A phenylalanine set in a loop, with two glycines directly after it, marks the site examined here on a DUF4440 domain-containing protein from Bacteroidales. Nearby strands carry a histidine and a tryptophan, and the binder that faces them is a nanobody.

Target sequence: MSILPFRRWLNAFLLFIPFSMAMDNMETDKAEISRCYRELYRCMIDKDTTGLGRLLDNGFVLVHMTGMRQSKQEFQRYIANGTLNYYSCNDTRLDIKVNGRQANCTGKSEVNAAVFGGKRHTWNLQLDIDFRKEDWRWLMTKATASVY

Starting nanobody: QVQLVETGGGLVQPGGSLRLSCTASGFIENVDVENWVRQAPGKGLEWLSGISVEVGATYYADSVKGRFTISRDNAKNTLYLQMNSLQPDDTAVYFCAKVLVYKDESGRAIFKLIWGQGTQVTVSS

Predicted structure:
Amino acid sequence: MSILPFRRWLNAFLLFIPFSMAMDNMETDKAEISRCYRELYRCMIDKDTTGLGRLLDNGFVLVHMTGMRQSKQEFQRYIANGTLNYYSCNDTRLDIKVNGRQANCTGKSEVNAAVFGGKRHTWNLQLDIDFRKEDWRWLMTKATASVY
Amino acid sequence: QVQLVETGGGLVQPGGSLRLSCTASGFIENVDVENWVRQAPGKGLEWLSGISVEVGATYYADSVKGRFTISRDNAKNTLYLQMNSLQPDDTAVYFCAKVLVYKDESGRAIFKLIWGQGTQVTVSS
Repeated sequence: MSILPFRRWLNAFLLFIPFSMAMDNMETDKAEISRCYRELYRCMIDKDTTGLGRLLDNGFVLVHMTGMRQSKQEFQRYIANGTLNYYSCNDTRLDIKVNGRQANCTGKSEVNAAVFGGKRHTWNLQLDIDFRKEDWRWLMTKATASVY
Repeated sequence: QVQLVETGGGLVQPGGSLRLSCTASGFIENVDVENWVRQAPGKGLEWLSGISVEVGATYYADSVKGRFTISRDNAKNTLYLQMNSLQPDDTAVYFCAKVLVYKDESGRAIFKLIWGQGTQVTVSS
């Protein structure tokens, strides 16, 4: 096997592989963001603050429907202490957009929750979530809550 | 239309105390939670405290826990915030807010807020 034929084949193979890997990475990125959305609600329902720690960027901010902002640490604490209680998340619809190392998702779900000392209600809850890719994983940087 | 009015704000020295009151002009149905929220100059809204209408449970942001006390006089239909050990960082407009939850035609919850006009608290020497 001569160096020149192998090198020519390797160059063509490398050009094809980077393009193919970029397309696979796009589909993998959308799948991972979808998994992050479901894991967010699992963590909130199960009160898994360690899991939230893995999902959320250190600068994460949750913007409530009122316009009030919570830091990552406040959000984790309010989940843990029963200020924010989530019981179920059903009928999820996701719209995911990936742009390089950044992404956005709009998630619409029927969410059963009791928050800030209120009664338990079922909400048509929309989360608009911003992401950034860090190394091998996606982190949430901002979530904005509204009703649809 | 029911309106909320805050009173009790003003100028106070560091370490001082104020008690804020929030009164409603009439009966409000479907109130789930009553809250105090503040907005410091050039900053966003900061939730401070809430009280559950049904059970009277109280909740506090870490920034005010131990210094502020939310309470309610049901006979007077008045919400209170007792603020102790005030510091310059507590300078803000303070709002009461009532969270109303309605059911739409499909039986799903609709979230609404009623806000007061706000009362200025200034902590300065």

All structures and effects on binding described here are computed, and none is measured. Residues are numbered sequentially along each chain, not by an antibody scheme. Each step edits the running best, initially the starting nanobody, and is compared with it.

The first step changes phenylalanine 111 to isoleucine in the binder's CDR3, and predicted affinity falls. Phe111 lies against the target's Met65 and Trp123, whereas the isoleucine variant cannot be placed reliably on the target. The ring may help to seat this version of the nanobody, but there are no new contacts to judge by.

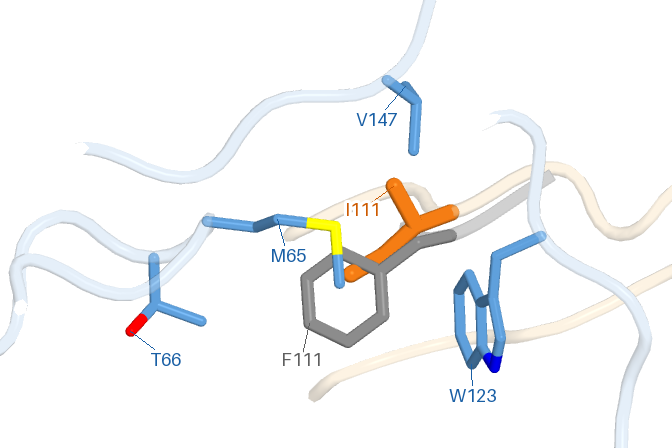
Phenylalanine 111 to isoleucine, with the old side chain in gray, the new one in orange, and the target's Met65, Thr66, Trp123 and Val147 in blue. Throughout, dashed lines are the polar contacts of just the one model drawn; a bond that most other predictions lack is treated as absent in the text.

Changing alanine 109 to glycine, also in CDR3, is predicted to be harmful. Ala109 rests on the target's His121 and Trp123 and shares a main-chain hydrogen bond with Thr122. With glycine, no dependable arrangement of the complex emerges. Losing the methyl group plausibly costs packing and loosens a backbone that pairs with the target's strand.

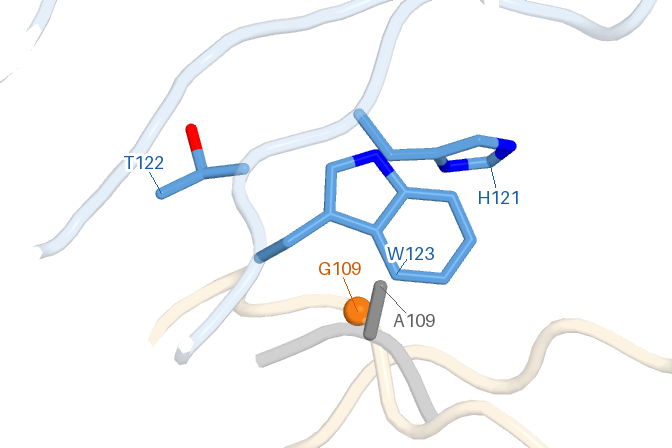
Alanine 109 to glycine, beside the target's His121, Thr122 and Trp123.

In CDR1, aspartate 32 to leucine scores above the starting design and becomes the running best. Asp32 touches the target's Gly118 and hydrogen-bonds to the backbone of Lys119, while Leu32 only grazes Val115, Phe116 and Gly118. The binder's Ser52 moves its hydrogen bond from the backbone of Gly117 to that of Phe116, and its Trp47 loses contact with Phe116. These contacts do not readily explain the gain, though removing a charge may make the loop less costly to cover.

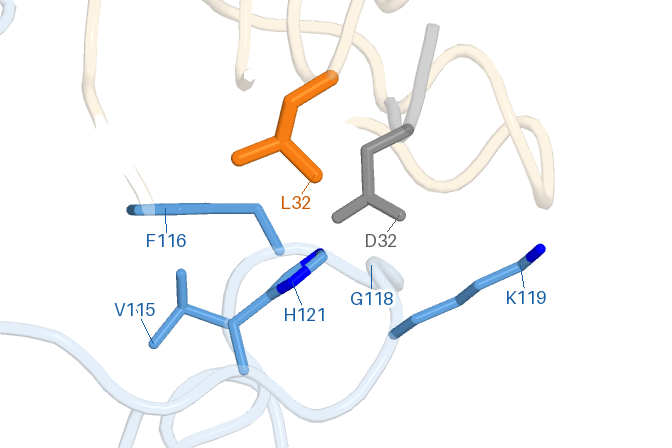
Aspartate 32 to leucine, with the target's Val115, Phe116, Gly118 and Lys119.

With Leu32 in place, phenylalanine 111 to leucine leaves predicted affinity about the same and is not kept. Leucine retains the ring's contacts with the target's Met65 and Trp123 but gives up one that it now makes with Val147. In this background, an aliphatic side chain appears to cover enough of the patch.

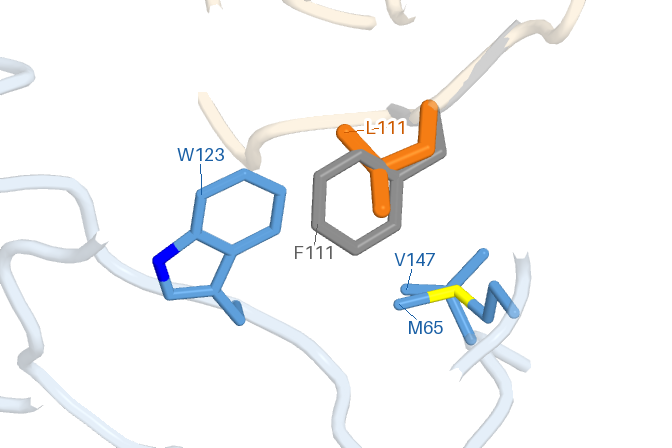
Phenylalanine 111 to leucine, near the target's Met65, Trp123 and Val147.

The next step, isoleucine 110 to glutamine in CDR3, is predicted to be helpful and is carried forward. Ile110 hardly reaches the target's Trp123, whereas Gln110 settles against Val147. Elsewhere the binder's Trp47, Glu54 and Tyr59 gain contacts with the target's Gly67, Gly117 and Met68, respectively, while its Asp62 loses a salt bridge to Arg77 and its Leu113 leaves Thr66. The benefit may therefore come from a broader adjustment of the interface as well as from the glutamine itself.

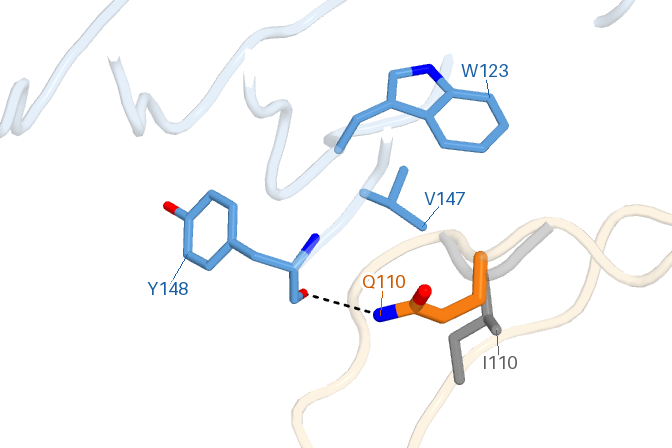
Isoleucine 110 to glutamine, with the target's Trp123, Val147 and Tyr148.

Predicted affinity rises on changing valine 33 to methionine in CDR1, and the edit joins the running best. Both side chains touch the target's Phe116, and the binder's Leu113 picks up a contact with the target's Met65. Methionine is longer and more flexible than valine, so it probably molds itself more closely to the aromatic ring.

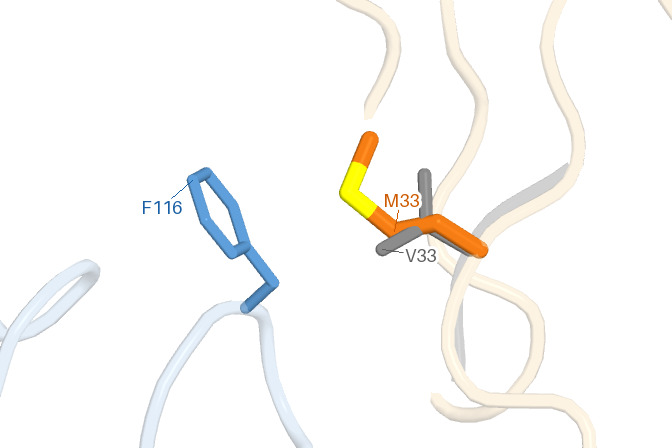
Valine 33 to methionine, next to the target's Phe116.

Lysine 103 to glutamate, a charge reversal in CDR3, scores level with the running best, so lysine stays. Where Lys103 only skims the target's His121, Glu103 lies against it and forms a hydrogen bond. However, the binder's Trp47 and Phe111 lose their respective contacts with the target's Thr66 and Trp123, and its Gln110 loses a hydrogen bond to the backbone of Tyr148. Gains and losses may cancel.

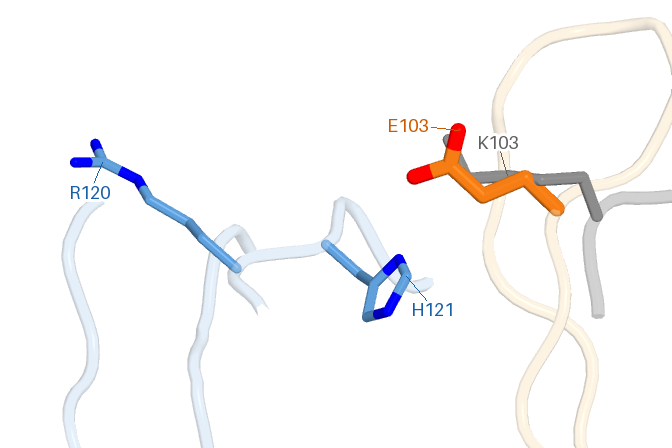
Lysine 103 to glutamate, alongside the target's Arg120 and His121.

Two CDR3 edits come together, valine 101 to tyrosine and arginine 108 to lysine, and the variant scores far below the running best. Tyr101 meets the target's His121 and Trp123, as valine does. Lys108 keeps arginine's contacts with the target's Glu110, Thr122 and Asn124, including the salt bridge to Glu110. The unchanged partners leave the drop unexplained. Tyrosine may be too bulky for the space, but neither edit is tested alone.

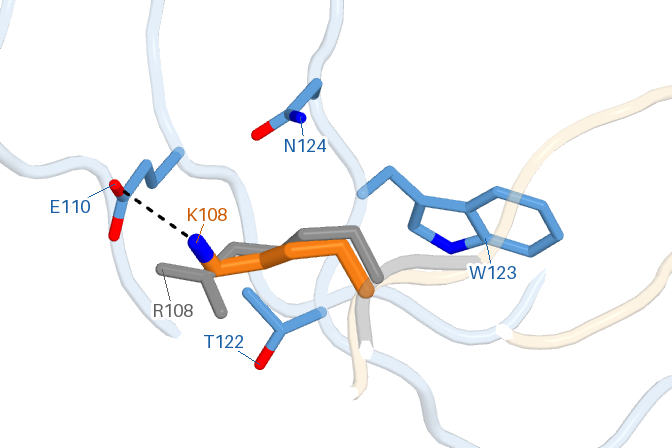
Arginine 108 to lysine, one of the paired edits, with the target's Glu110, Thr122, Trp123 and Asn124.

Asparagine 35 to aspartate in CDR1 is predicted to be harmless, but brings no advantage and is set aside. Asp35 turns a marginal contact with the target's Thr66 into a hydrogen bond, while the binder's Leu113 parts from the target's Met65. The new bond may only repay the cost of drawing a charged group out of water.

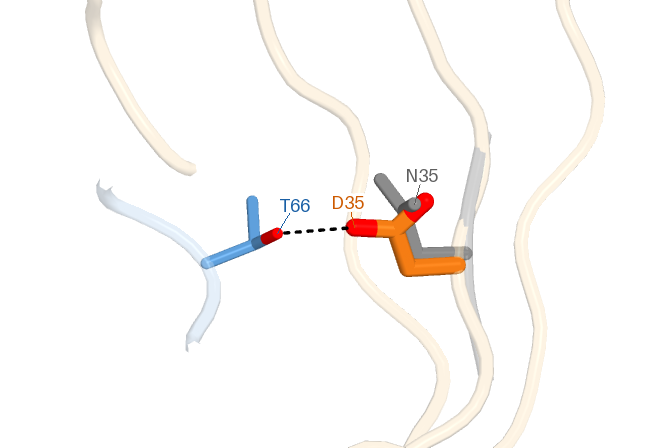
Asparagine 35 to aspartate, beside the target's Thr66.

In CDR2, glutamate 54 to arginine makes little difference to predicted affinity, and glutamate remains. Arg54 lies against the target's Gly117, which Glu54 merely brushes. Glycine offers no charged partner, which may be why either charge serves about equally well.

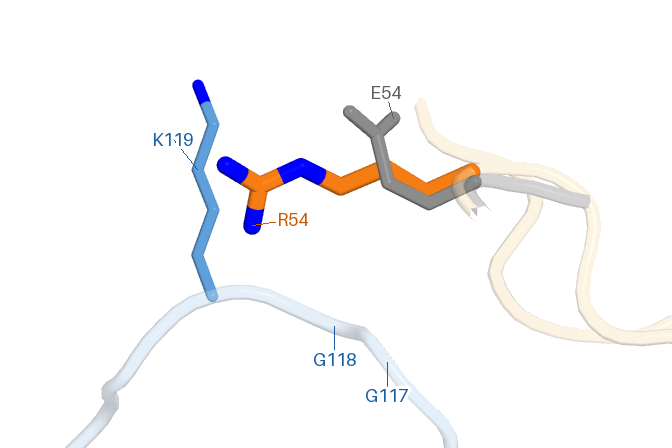
Glutamate 54 to arginine, by the target's Gly117, Gly118 and Lys119.

Changing leucine 32 to arginine in CDR1 makes predicted affinity fall sharply. Leu32 sits lightly by the target's Val115, Phe116 and Gly118. With arginine the nanobody docks differently, and Arg32 hydrogen-bonds to the target's Ser146 and touches Val147. A long, charged side chain seems hard to accommodate in the original arrangement, and a new hydrogen bond in another orientation need not mean a better complex. Leucine is retained.

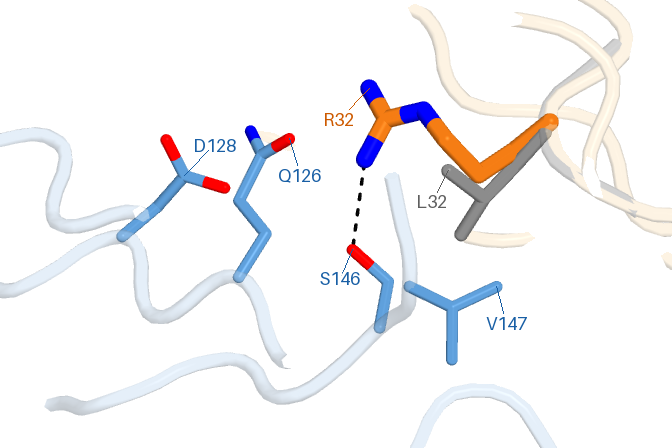
Leucine 32 to arginine, with the old binder laid onto the new pose near the target's Gln126, Asp128, Ser146 and Val147.

Tyrosine 59 to tryptophan in CDR2 scores on a par with the running best and is not adopted. Either ring contacts the target's Met68, Tyr78, Thr83 and Phe116. This largely nonpolar patch apparently has room for the larger aromatic group but offers it no new partner.

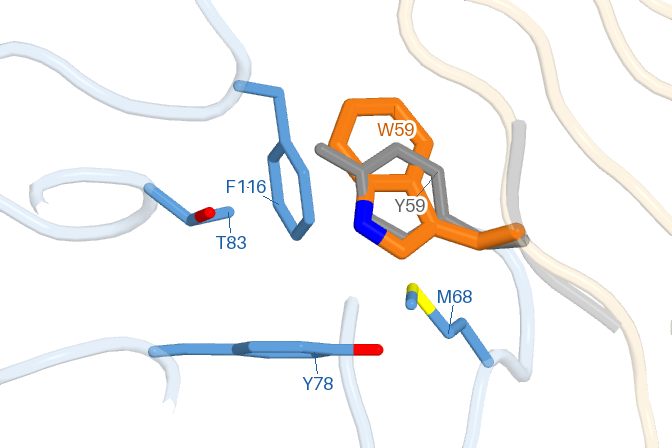
Tyrosine 59 to tryptophan, among the target's Met68, Tyr78, Thr83 and Phe116.

Phenylalanine 111 to isoleucine returns, now in a binder carrying Leu32, Met33 and Gln110, and predicted affinity is essentially unchanged. Ile111 holds the target's Met65 and Trp123 but not Val147. The binder's Gln110 also loses its hydrogen bond to the target's Tyr148 backbone, and its Leu113 loses Met65. Phenylalanine stays. The contrast with the first step suggests that an interface better supported elsewhere can absorb an edit that unsettles the starting design.

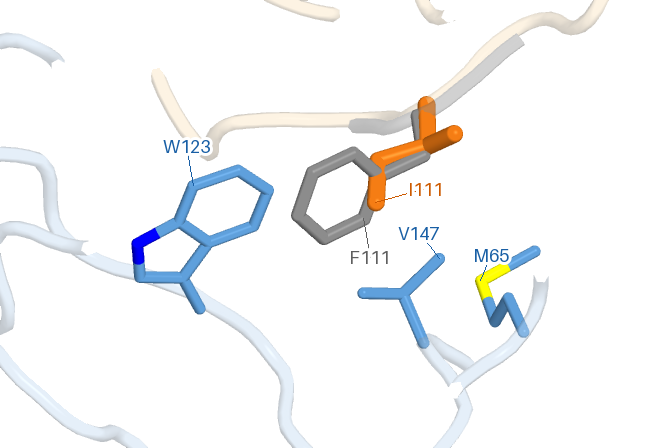
Phenylalanine 111 to isoleucine, with the target's Met65, Trp123 and Val147.

Arginine 108 to asparagine in CDR3 is predicted to be neutral, leaving the running best as it is. The salt bridge to the target's Glu110 disappears, but Asn108 hydrogen-bonds to that glutamate and to Asn124 while still touching Thr122. The binder's Lys103 and Asp104 add hydrogen bonds to the target's His121 and Asn124, respectively. This polar network seems able to stand in for the charge pair.

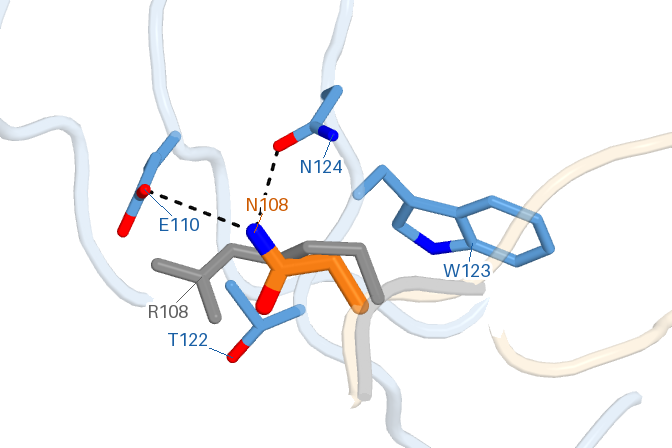
Arginine 108 to asparagine, facing the target's Glu110, Thr122, Trp123 and Asn124.

Valine 99 to leucine and lysine 103 to glutamate are made together in CDR3, and predicted affinity rises, so both are carried forward. Leu99 reaches the target's Thr66, which valine scarcely touches, and Glu103 again rests on the target's His121 and hydrogen-bonds to it. The binder's Gln110 loses its bond to the target's Tyr148, and its Leu113 loses Met65. Since Glu103 alone is neutral in the same background, the gain probably needs the longer Leu99, whether by itself or in concert with the glutamate.

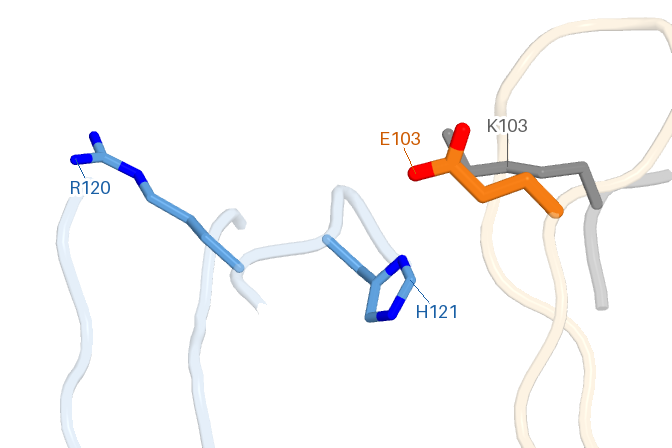
Lysine 103 to glutamate, one of the paired edits, with the target's Arg120 and His121.

Serine 52 to arginine in CDR2 is predicted to be very harmful, and serine is kept. Both residues hydrogen-bond to the backbone of the target's Phe116. Arginine adds packing against Phe116 and Gly117, and the binder's Leu113 regains the target's Thr66, so the contacts alone do not account for the loss. One possibility is that a large, charged group is crowded and poorly hydrated so close to the loop.

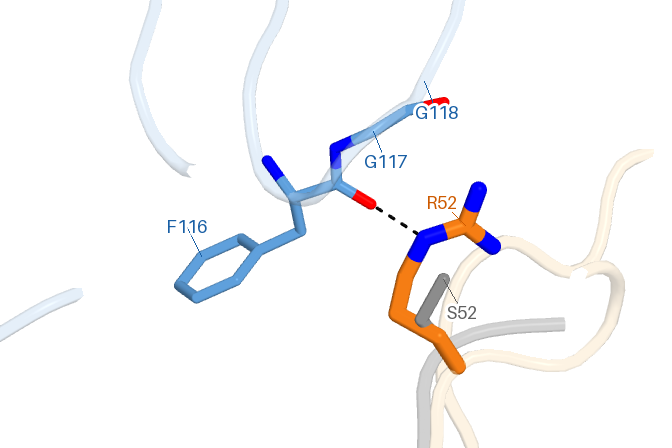
Serine 52 to arginine, against the target's Phe116, Gly117 and Gly118.

The best design overall carries Leu32, Met33, Leu99, Glu103 and Gln110. It scores far above the starting nanobody, and its interface is predicted with confidence.

Final nanobody: QVQLVETGGGLVQPGGSLRLSCTASGFIENVLMENWVRQAPGKGLEWLSGISVEVGATYYADSVKGRFTISRDNAKNTLYLQMNSLQPDDTAVYFCAKLLVYEDESGRAQFKLIWGQGTQVTVSS

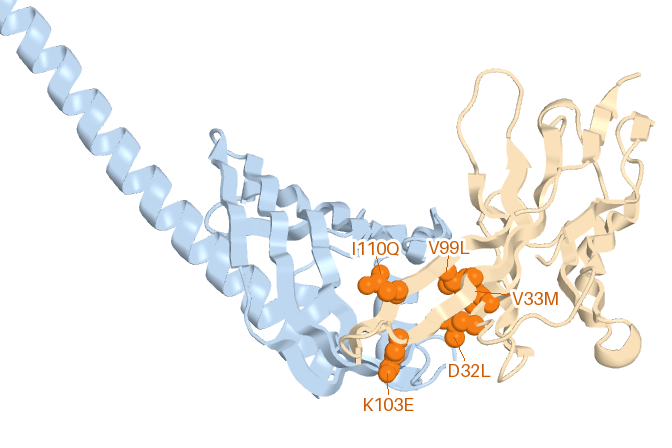
The whole final complex, with the target in pale blue, the binder in pale orange and the side chains that differ from the start as orange spheres.

The predictions favor a binder that surrounds the target's Phe116 with largely nonpolar side chains: leucine at position 32, methionine at 33 and an aromatic ring, tyrosine or tryptophan, at 59. A small serine at 52 supplies a hydrogen bond to the loop's backbone. Nearby, the binder's framework Trp47 covers the target's Thr66, Gly67 and Met68. Leucine at binder position 99 also reaches Thr66, and is favored in combination with a glutamate at 103 that bonds to the target's His121.

Along the target's strand from His121 to Asn124, the favored CDR3 keeps compact nonpolar residues, Val101 and Ala109, with the alanine paired backbone to backbone. Binder position 108 takes a polar partner for the target's Glu110, either arginine or asparagine. Glutamine is preferred to isoleucine at binder position 110, and 111 accepts an aromatic or aliphatic side chain against the target's Met65 once the interface is improved elsewhere. The choices to avoid, as modelled, are aspartate and especially arginine at 32, arginine at 52, glycine at 109, and tyrosine at 101 combined with lysine at 108.